# Antibody variants against an Aquimarina cupin protein

The antibody Fv reviewed here covers a patch of loops, strands and helices on the Cupin 2 conserved barrel domain-containing protein from Aquimarina. This surface joins the target's N-terminal region to two later segments and mixes aromatic side chains with charged ones.

Target sequence: MITREINPAGSFKNWDNAKIQELQNSKKSNRVGDILLFEDDRIKVWSILLKPGDQLPFHKHTKNYTWICLTQGVAISHYENGRIVEIKYQKGDVSYYDHDTKGDFVHDLKNTGDLLLKFNTVEYK

Starting Fv: VH: EVTLKESGPALVKPTQTLTLTCTFSGFSLESIDMAVGWIRQPPGKALEWLANIYSEGYKNYNPSLKNRLTISKDTSKNQVVLTMTNMDPVDTATYYCARVFGIRIDVWGQGTMVTVSS VL: DIQMTQSPSSLSASVGDRVTITCLASEDILFFLAWYQQKPGKAPKLLIYAADDLQSGVPSRFSGSGSGTDYTLTISSLQPEDFATYYCQQLYSSSSTFGGGTKVEIK

All structures and binding effects described here are computed, and none has been measured. Residues are numbered sequentially along each chain, without an antibody numbering scheme, and antibody residues are marked heavy or light. Each mutant is built on and compared with the incumbent, the best design so far.

Mutant 1. Light Ser93 to Phe changes a CDR-L3 residue that rests against target Lys13. Our model suggests that the mutation hinders recognition of the target, and it is dropped. No reliable bound structure emerges, so crowding by the bulky ring is only a possible explanation.

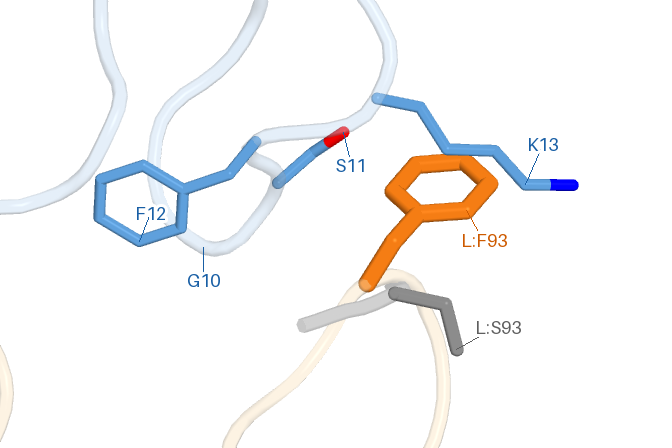
Light Ser93 to Phe, with the old side chain in gray, the new one in orange and target Gly10, Ser11, Phe12 and Lys13 in blue. These views use one predicted model apiece and draw its polar contacts as dashes; the text follows the consensus of the predictions, so the two can differ.

Mutant 2. Light Tyr92 to Met replaces a ring lying against target Phe12 and Lys13, at a position that also shares a backbone hydrogen bond with Phe12. Next to the incumbent, this mutant is predicted to bind worse, so Tyr stays. The complex is too uncertain to assign contacts, but a flexible Met may support this backbone pairing less well than a flat ring.

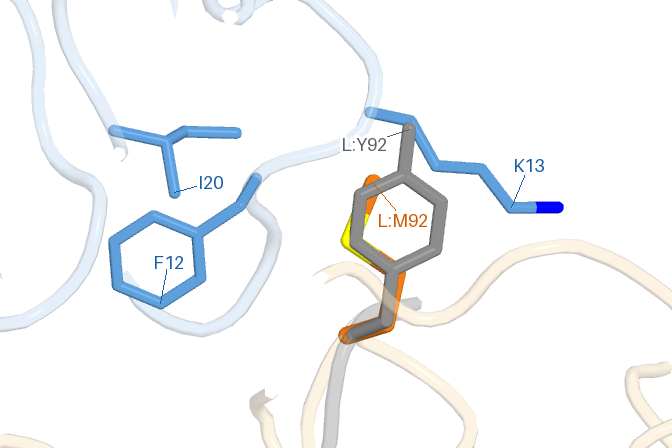
Light Tyr92 to Met, with target Phe12, Lys13 and Ile20.

Mutant 3. Heavy Ser31 to Gly, in CDR-H1, removes a side chain that hydrogen bonds to the backbone of target Lys102. Predicted binding improves, and the mutant becomes the incumbent. Gly only grazes Lys102, while heavy Phe101 gains contact with target Asp104. Glycine's backbone freedom may let the neighboring loops settle more favorably.

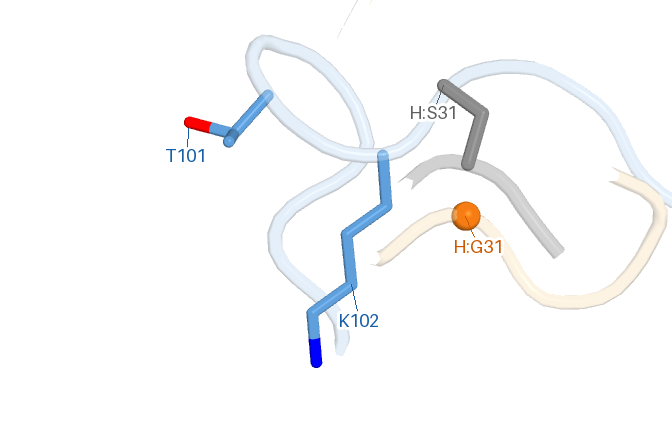
Heavy Ser31 to Gly, with target Thr101 and Lys102.

Mutant 4. Heavy Ile32 to Val is paired with light Phe31 to Ile. The original Ile sits against target Tyr79, Tyr97 and Phe105, and the Phe, in CDR-L1, meets target Gln24. Our model suggests that the pair impairs recognition, and neither is kept. Both smaller residues retain their partners, but heavy Phe101 loses target Asp104 and light Ser93 loses target Lys13. The fit may loosen, though either mutation could be responsible.

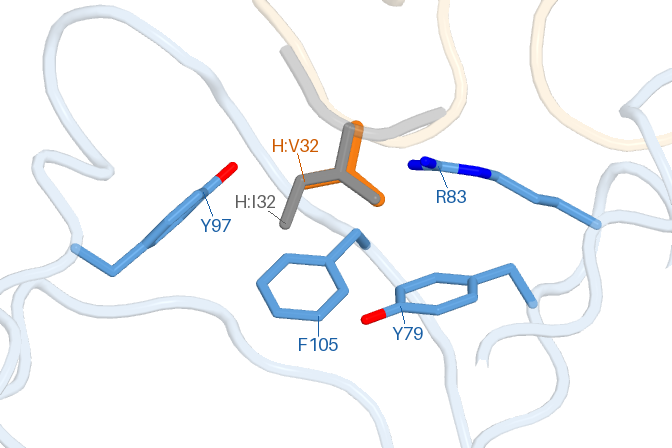
Heavy Ile32 to Val, with target Tyr79, Arg83, Tyr97 and Phe105.

Mutant 5. Heavy Ile32 to Pro alters the residue facing those same three target aromatics. Compared with the incumbent, the mutant is expected to bind better, and it is carried forward. Pro keeps all three contacts and adds a hydrogen bond from its backbone to target Asn81. Its ring plausibly supplies a nonpolar face while holding the loop in a shape that presents the carbonyl.

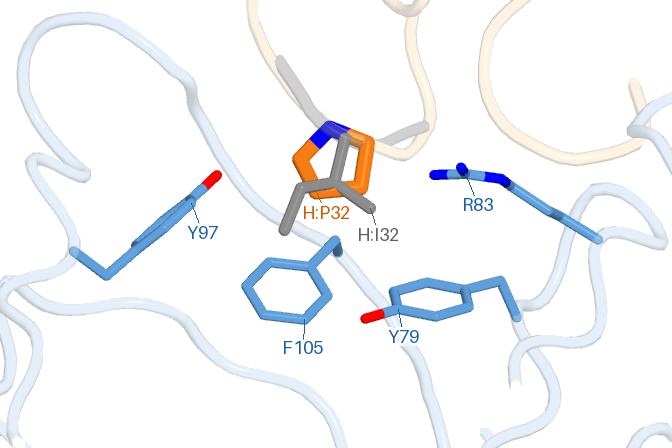
Heavy Ile32 to Pro, with target Tyr79, Arg83, Tyr97 and Phe105.

Mutant 6. Heavy Tyr54 to Glu puts an acid in place of a CDR-H2 ring that touches target Ala9. Computed binding deteriorates sharply, and the incumbent stands. Glu still touches Ala9, hydrogen bonds to its backbone and forms a salt bridge with target Arg83, but it lies close to target Glu5. Meanwhile heavy Glu56 loses its own bridge to Arg83, and heavy Tyr58 shifts from target Pro8 to Glu5. Trading one salt bridge for another probably cannot repay the lost ring and added repulsion.

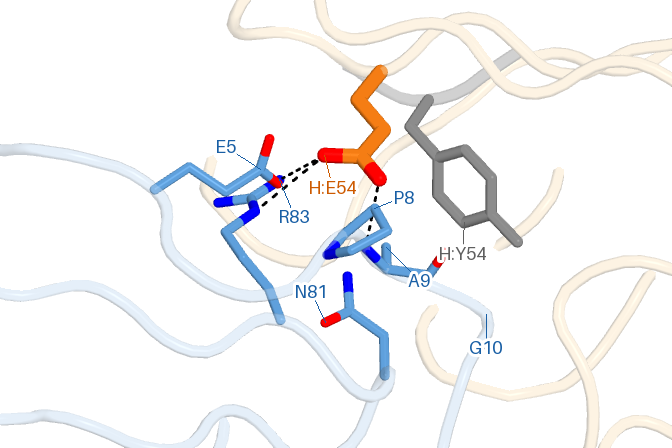
Heavy Tyr54 to Glu, with target Glu5, Pro8, Ala9, Gly10, Asn81 and Arg83.

Mutant 7. Heavy Asp33 to Ile comes with light Ser94 to Arg. The Asp, in CDR-H1, touches target Phe105 and hydrogen bonds to the backbone of target Val106, near the like charge of target Glu80. The Ser pairs backbone to backbone with target Gly10. Our model suggests that the combination weakens recognition, and it is set aside. Ile contacts target Tyr79, Glu80, Asn81 and Phe105 but lacks the Val106 bond, while Arg keeps the Gly10 bond and reaches target Ser11. The missing hydrogen bond is a plausible cost, although Arg may contribute.

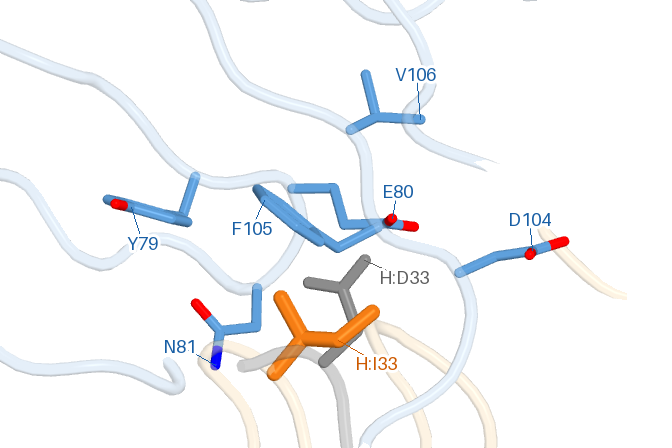
Heavy Asp33 to Ile, with target Tyr79, Glu80, Asn81, Phe105 and Val106.

Mutant 8. Heavy Pro32 to Asn places a polar amide where Pro meets target Tyr79, Tyr97, Phe105 and Asn81. Next to the incumbent, the mutant is predicted to bind far worse, so Pro remains. Asn leaves the aromatics for target Lys102 and bonds to its backbone. Heavy Asp33 gains a backbone bond to Asn81 but loses its bond to target Val106. The aromatic cluster appears to need a nonpolar partner.

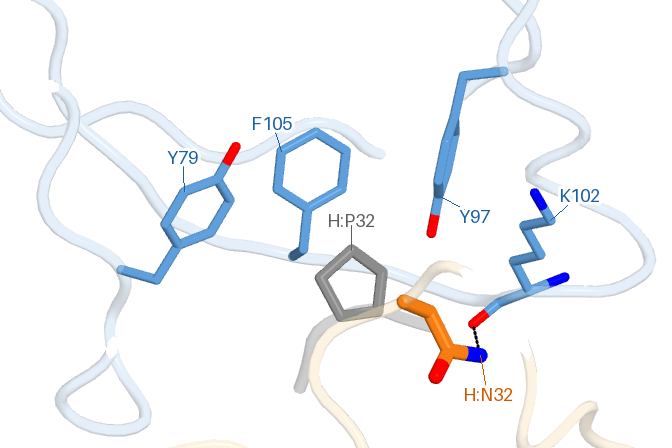
Heavy Pro32 to Asn, with target Tyr79, Tyr97, Lys102 and Phe105.

Mutant 9. Heavy Tyr58 to His changes the CDR-H2 ring that leans on target Pro8. Modelled binding improves, and His joins the incumbent. It touches the same proline, so the contacts do not explain the gain.

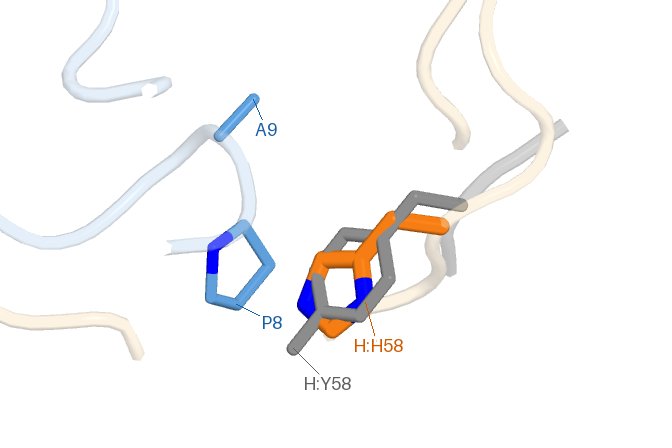
Heavy Tyr58 to His, with target Pro8 and Ala9.

Mutant 10. Heavy Asp33 to Leu removes the acid that sits near target Glu80, touches target Phe105 and bonds to target Val106. Our model suggests that this hinders recognition, and Asp is retained. Leu lies against target Glu80, Asn81 and Phe105, but its side chain cannot hydrogen bond. Together with the Ile mutant, this implies that the Val106 bond is worth more than relief from charge repulsion.

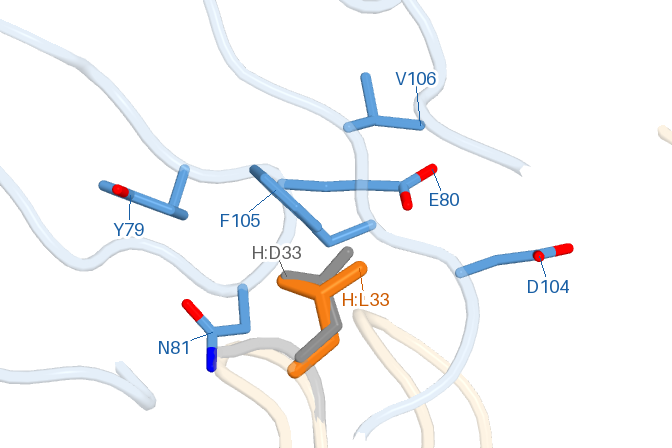
Heavy Asp33 to Leu, with target Tyr79, Glu80, Asn81, Phe105 and Val106.

Mutant 11. Heavy Arg104 to Lys exchanges basic residues at a CDR-H3 position with no persistent target contact. The mutant is expected to bind about as well as the incumbent, which stays in place. Lys likewise finds no lasting partner, which may explain the tolerance. Heavy Glu30 loses contact with target Lys102 at no evident cost.

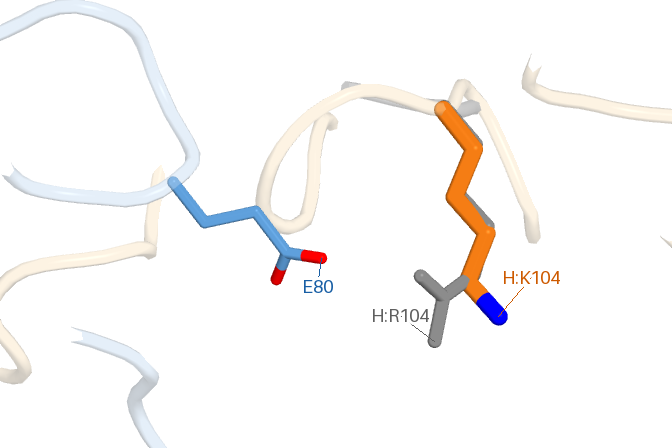
Heavy Arg104 to Lys, with target Glu80.

Mutant 12. Heavy Tyr54 to Ile accompanies heavy Ile103 to Gln. In the incumbent, the Tyr covers target Ala9 and Gly10, and Ile103, in CDR-H3, meets target Phe12 and Glu80. Predicted binding falls steeply, and both mutations are dropped. The new Ile reaches only Ala9, and Gln scarcely brushes Phe12 and Glu80. Thinner packing at either site, or both, could account for the loss.

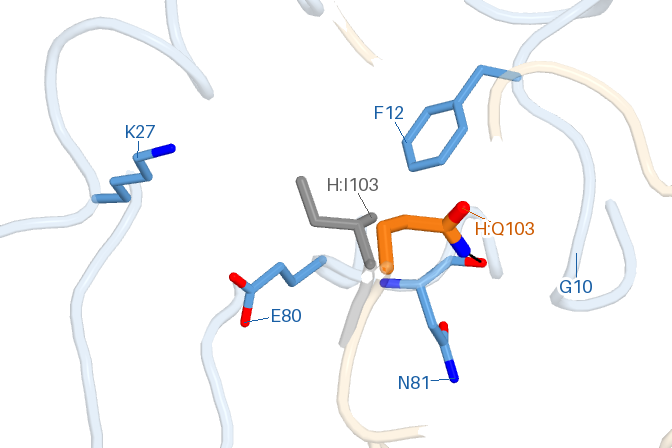
Heavy Ile103 to Gln, with target Gly10, Phe12, Lys27, Glu80 and Asn81.

Mutant 13. Heavy Ala35 to Gly is combined with light Leu30 to Gly. The Ala makes no regular target contact, whereas the Leu, in CDR-L1, touches target Ile20 and bonds through its backbone to target Gln24. Our model suggests that the pair enhances recognition, and both are kept. Neither Gly steadily engages the target, but light Phe31 gains target Ile20 and Leu23, and heavy Asp33 adds a bond to the backbone of target Asn81. Removing bulk may let the Phe approach the target helix, although neither mutation can be credited alone.

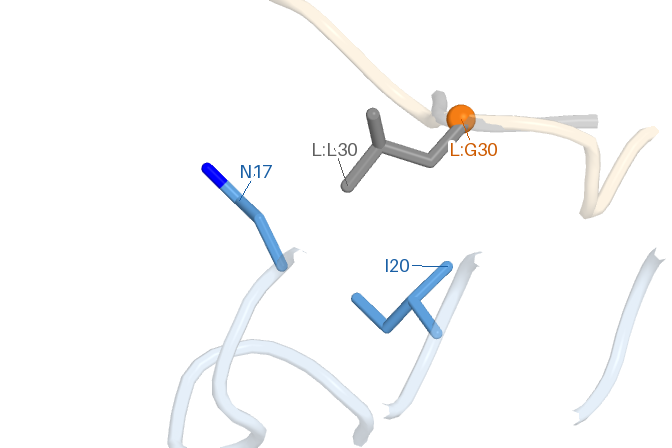
Light Leu30 to Gly, with target Asn17 and Ile20.

Mutant 14. Heavy Tyr54 to Ile is paired with light Ser94 to Thr. The Tyr lies over target Ala9 and Gly10, and the Ser shares a backbone bond with Gly10. Against the incumbent, this mutant is predicted to bind far worse, and it is not adopted. Ile touches only Ala9, while Thr keeps the backbone bond and adds packing against Gly10 and target Ser11. Heavy Asp33 loses its bond to target Asn81, and light Ser93 loses target Lys13. Every mutant lacking heavy Tyr54 fares much worse, which points to the ring, though Ile is never tested alone.

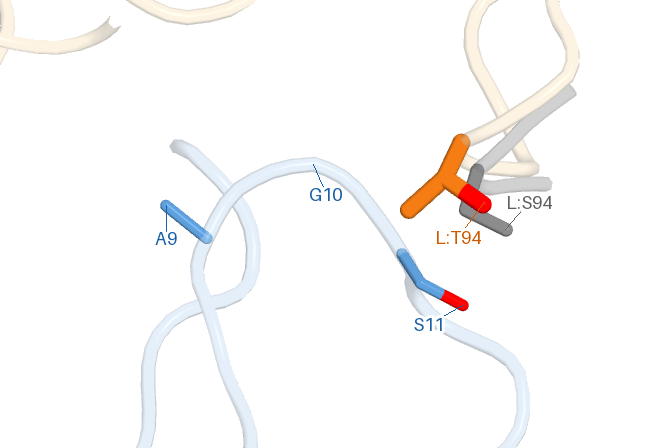
Light Ser94 to Thr, with target Ala9, Gly10 and Ser11.

The best design overall is mutant 13, which is predicted to bind far better than the start and has a confidently modelled interface. It carries heavy Ser31 to Gly, Ile32 to Pro, Ala35 to Gly and Tyr58 to His, together with light Leu30 to Gly.

Final Fv: VH: EVTLKESGPALVKPTQTLTLTCTFSGFSLEGPDMGVGWIRQPPGKALEWLANIYSEGHKNYNPSLKNRLTISKDTSKNQVVLTMTNMDPVDTATYYCARVFGIRIDVWGQGTMVTVSS VL: DIQMTQSPSSLSASVGDRVTITCLASEDIGFFLAWYQQKPGKAPKLLIYAADDLQSGVPSRFSGSGSGTDYTLTISSLQPEDFATYYCQQLYSSSSTFGGGTKVEIK

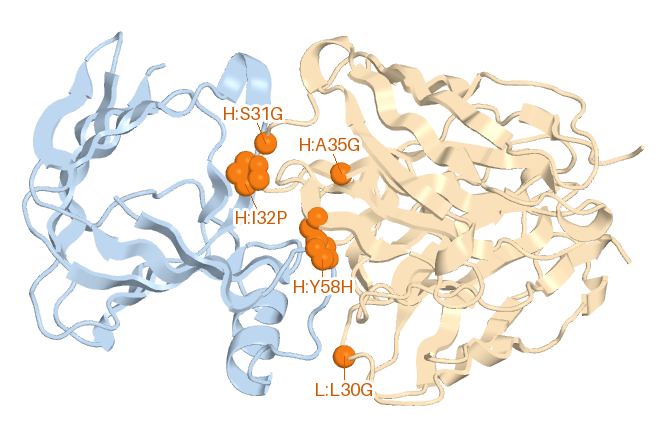
The final complex, with the target in pale blue, the antibody in pale orange and side chains that differ from the start as orange spheres.

On the heavy chain, the predictions favor a compact, rigid, nonpolar Pro32 against target Tyr79, Tyr97 and Phe105, beside an Asp33 that hydrogen bonds to the target backbone. They also favor heavy Tyr54 over target Ala9 and Gly10, and heavy His58 at target Pro8. The preferred design retains the salt bridge from heavy Glu56 to target Arg83 and surrounds target Phe12 with heavy Ile103, light Phe32 and light Tyr92. Light Phe31 covers the target helix at Ile20 to Gln24, and light Ser94 pairs with the target backbone. Glycine is favored at heavy 31 and, as a pair, at heavy 35 and light 30.

The predictions argue against Asn at heavy 32, aliphatic replacements for heavy Asp33, loss of the ring at heavy 54 or light 92, and a bulky ring at light 93. Extra contacts count for little in these models when they displace existing packing or hydrogen bonds to the target backbone.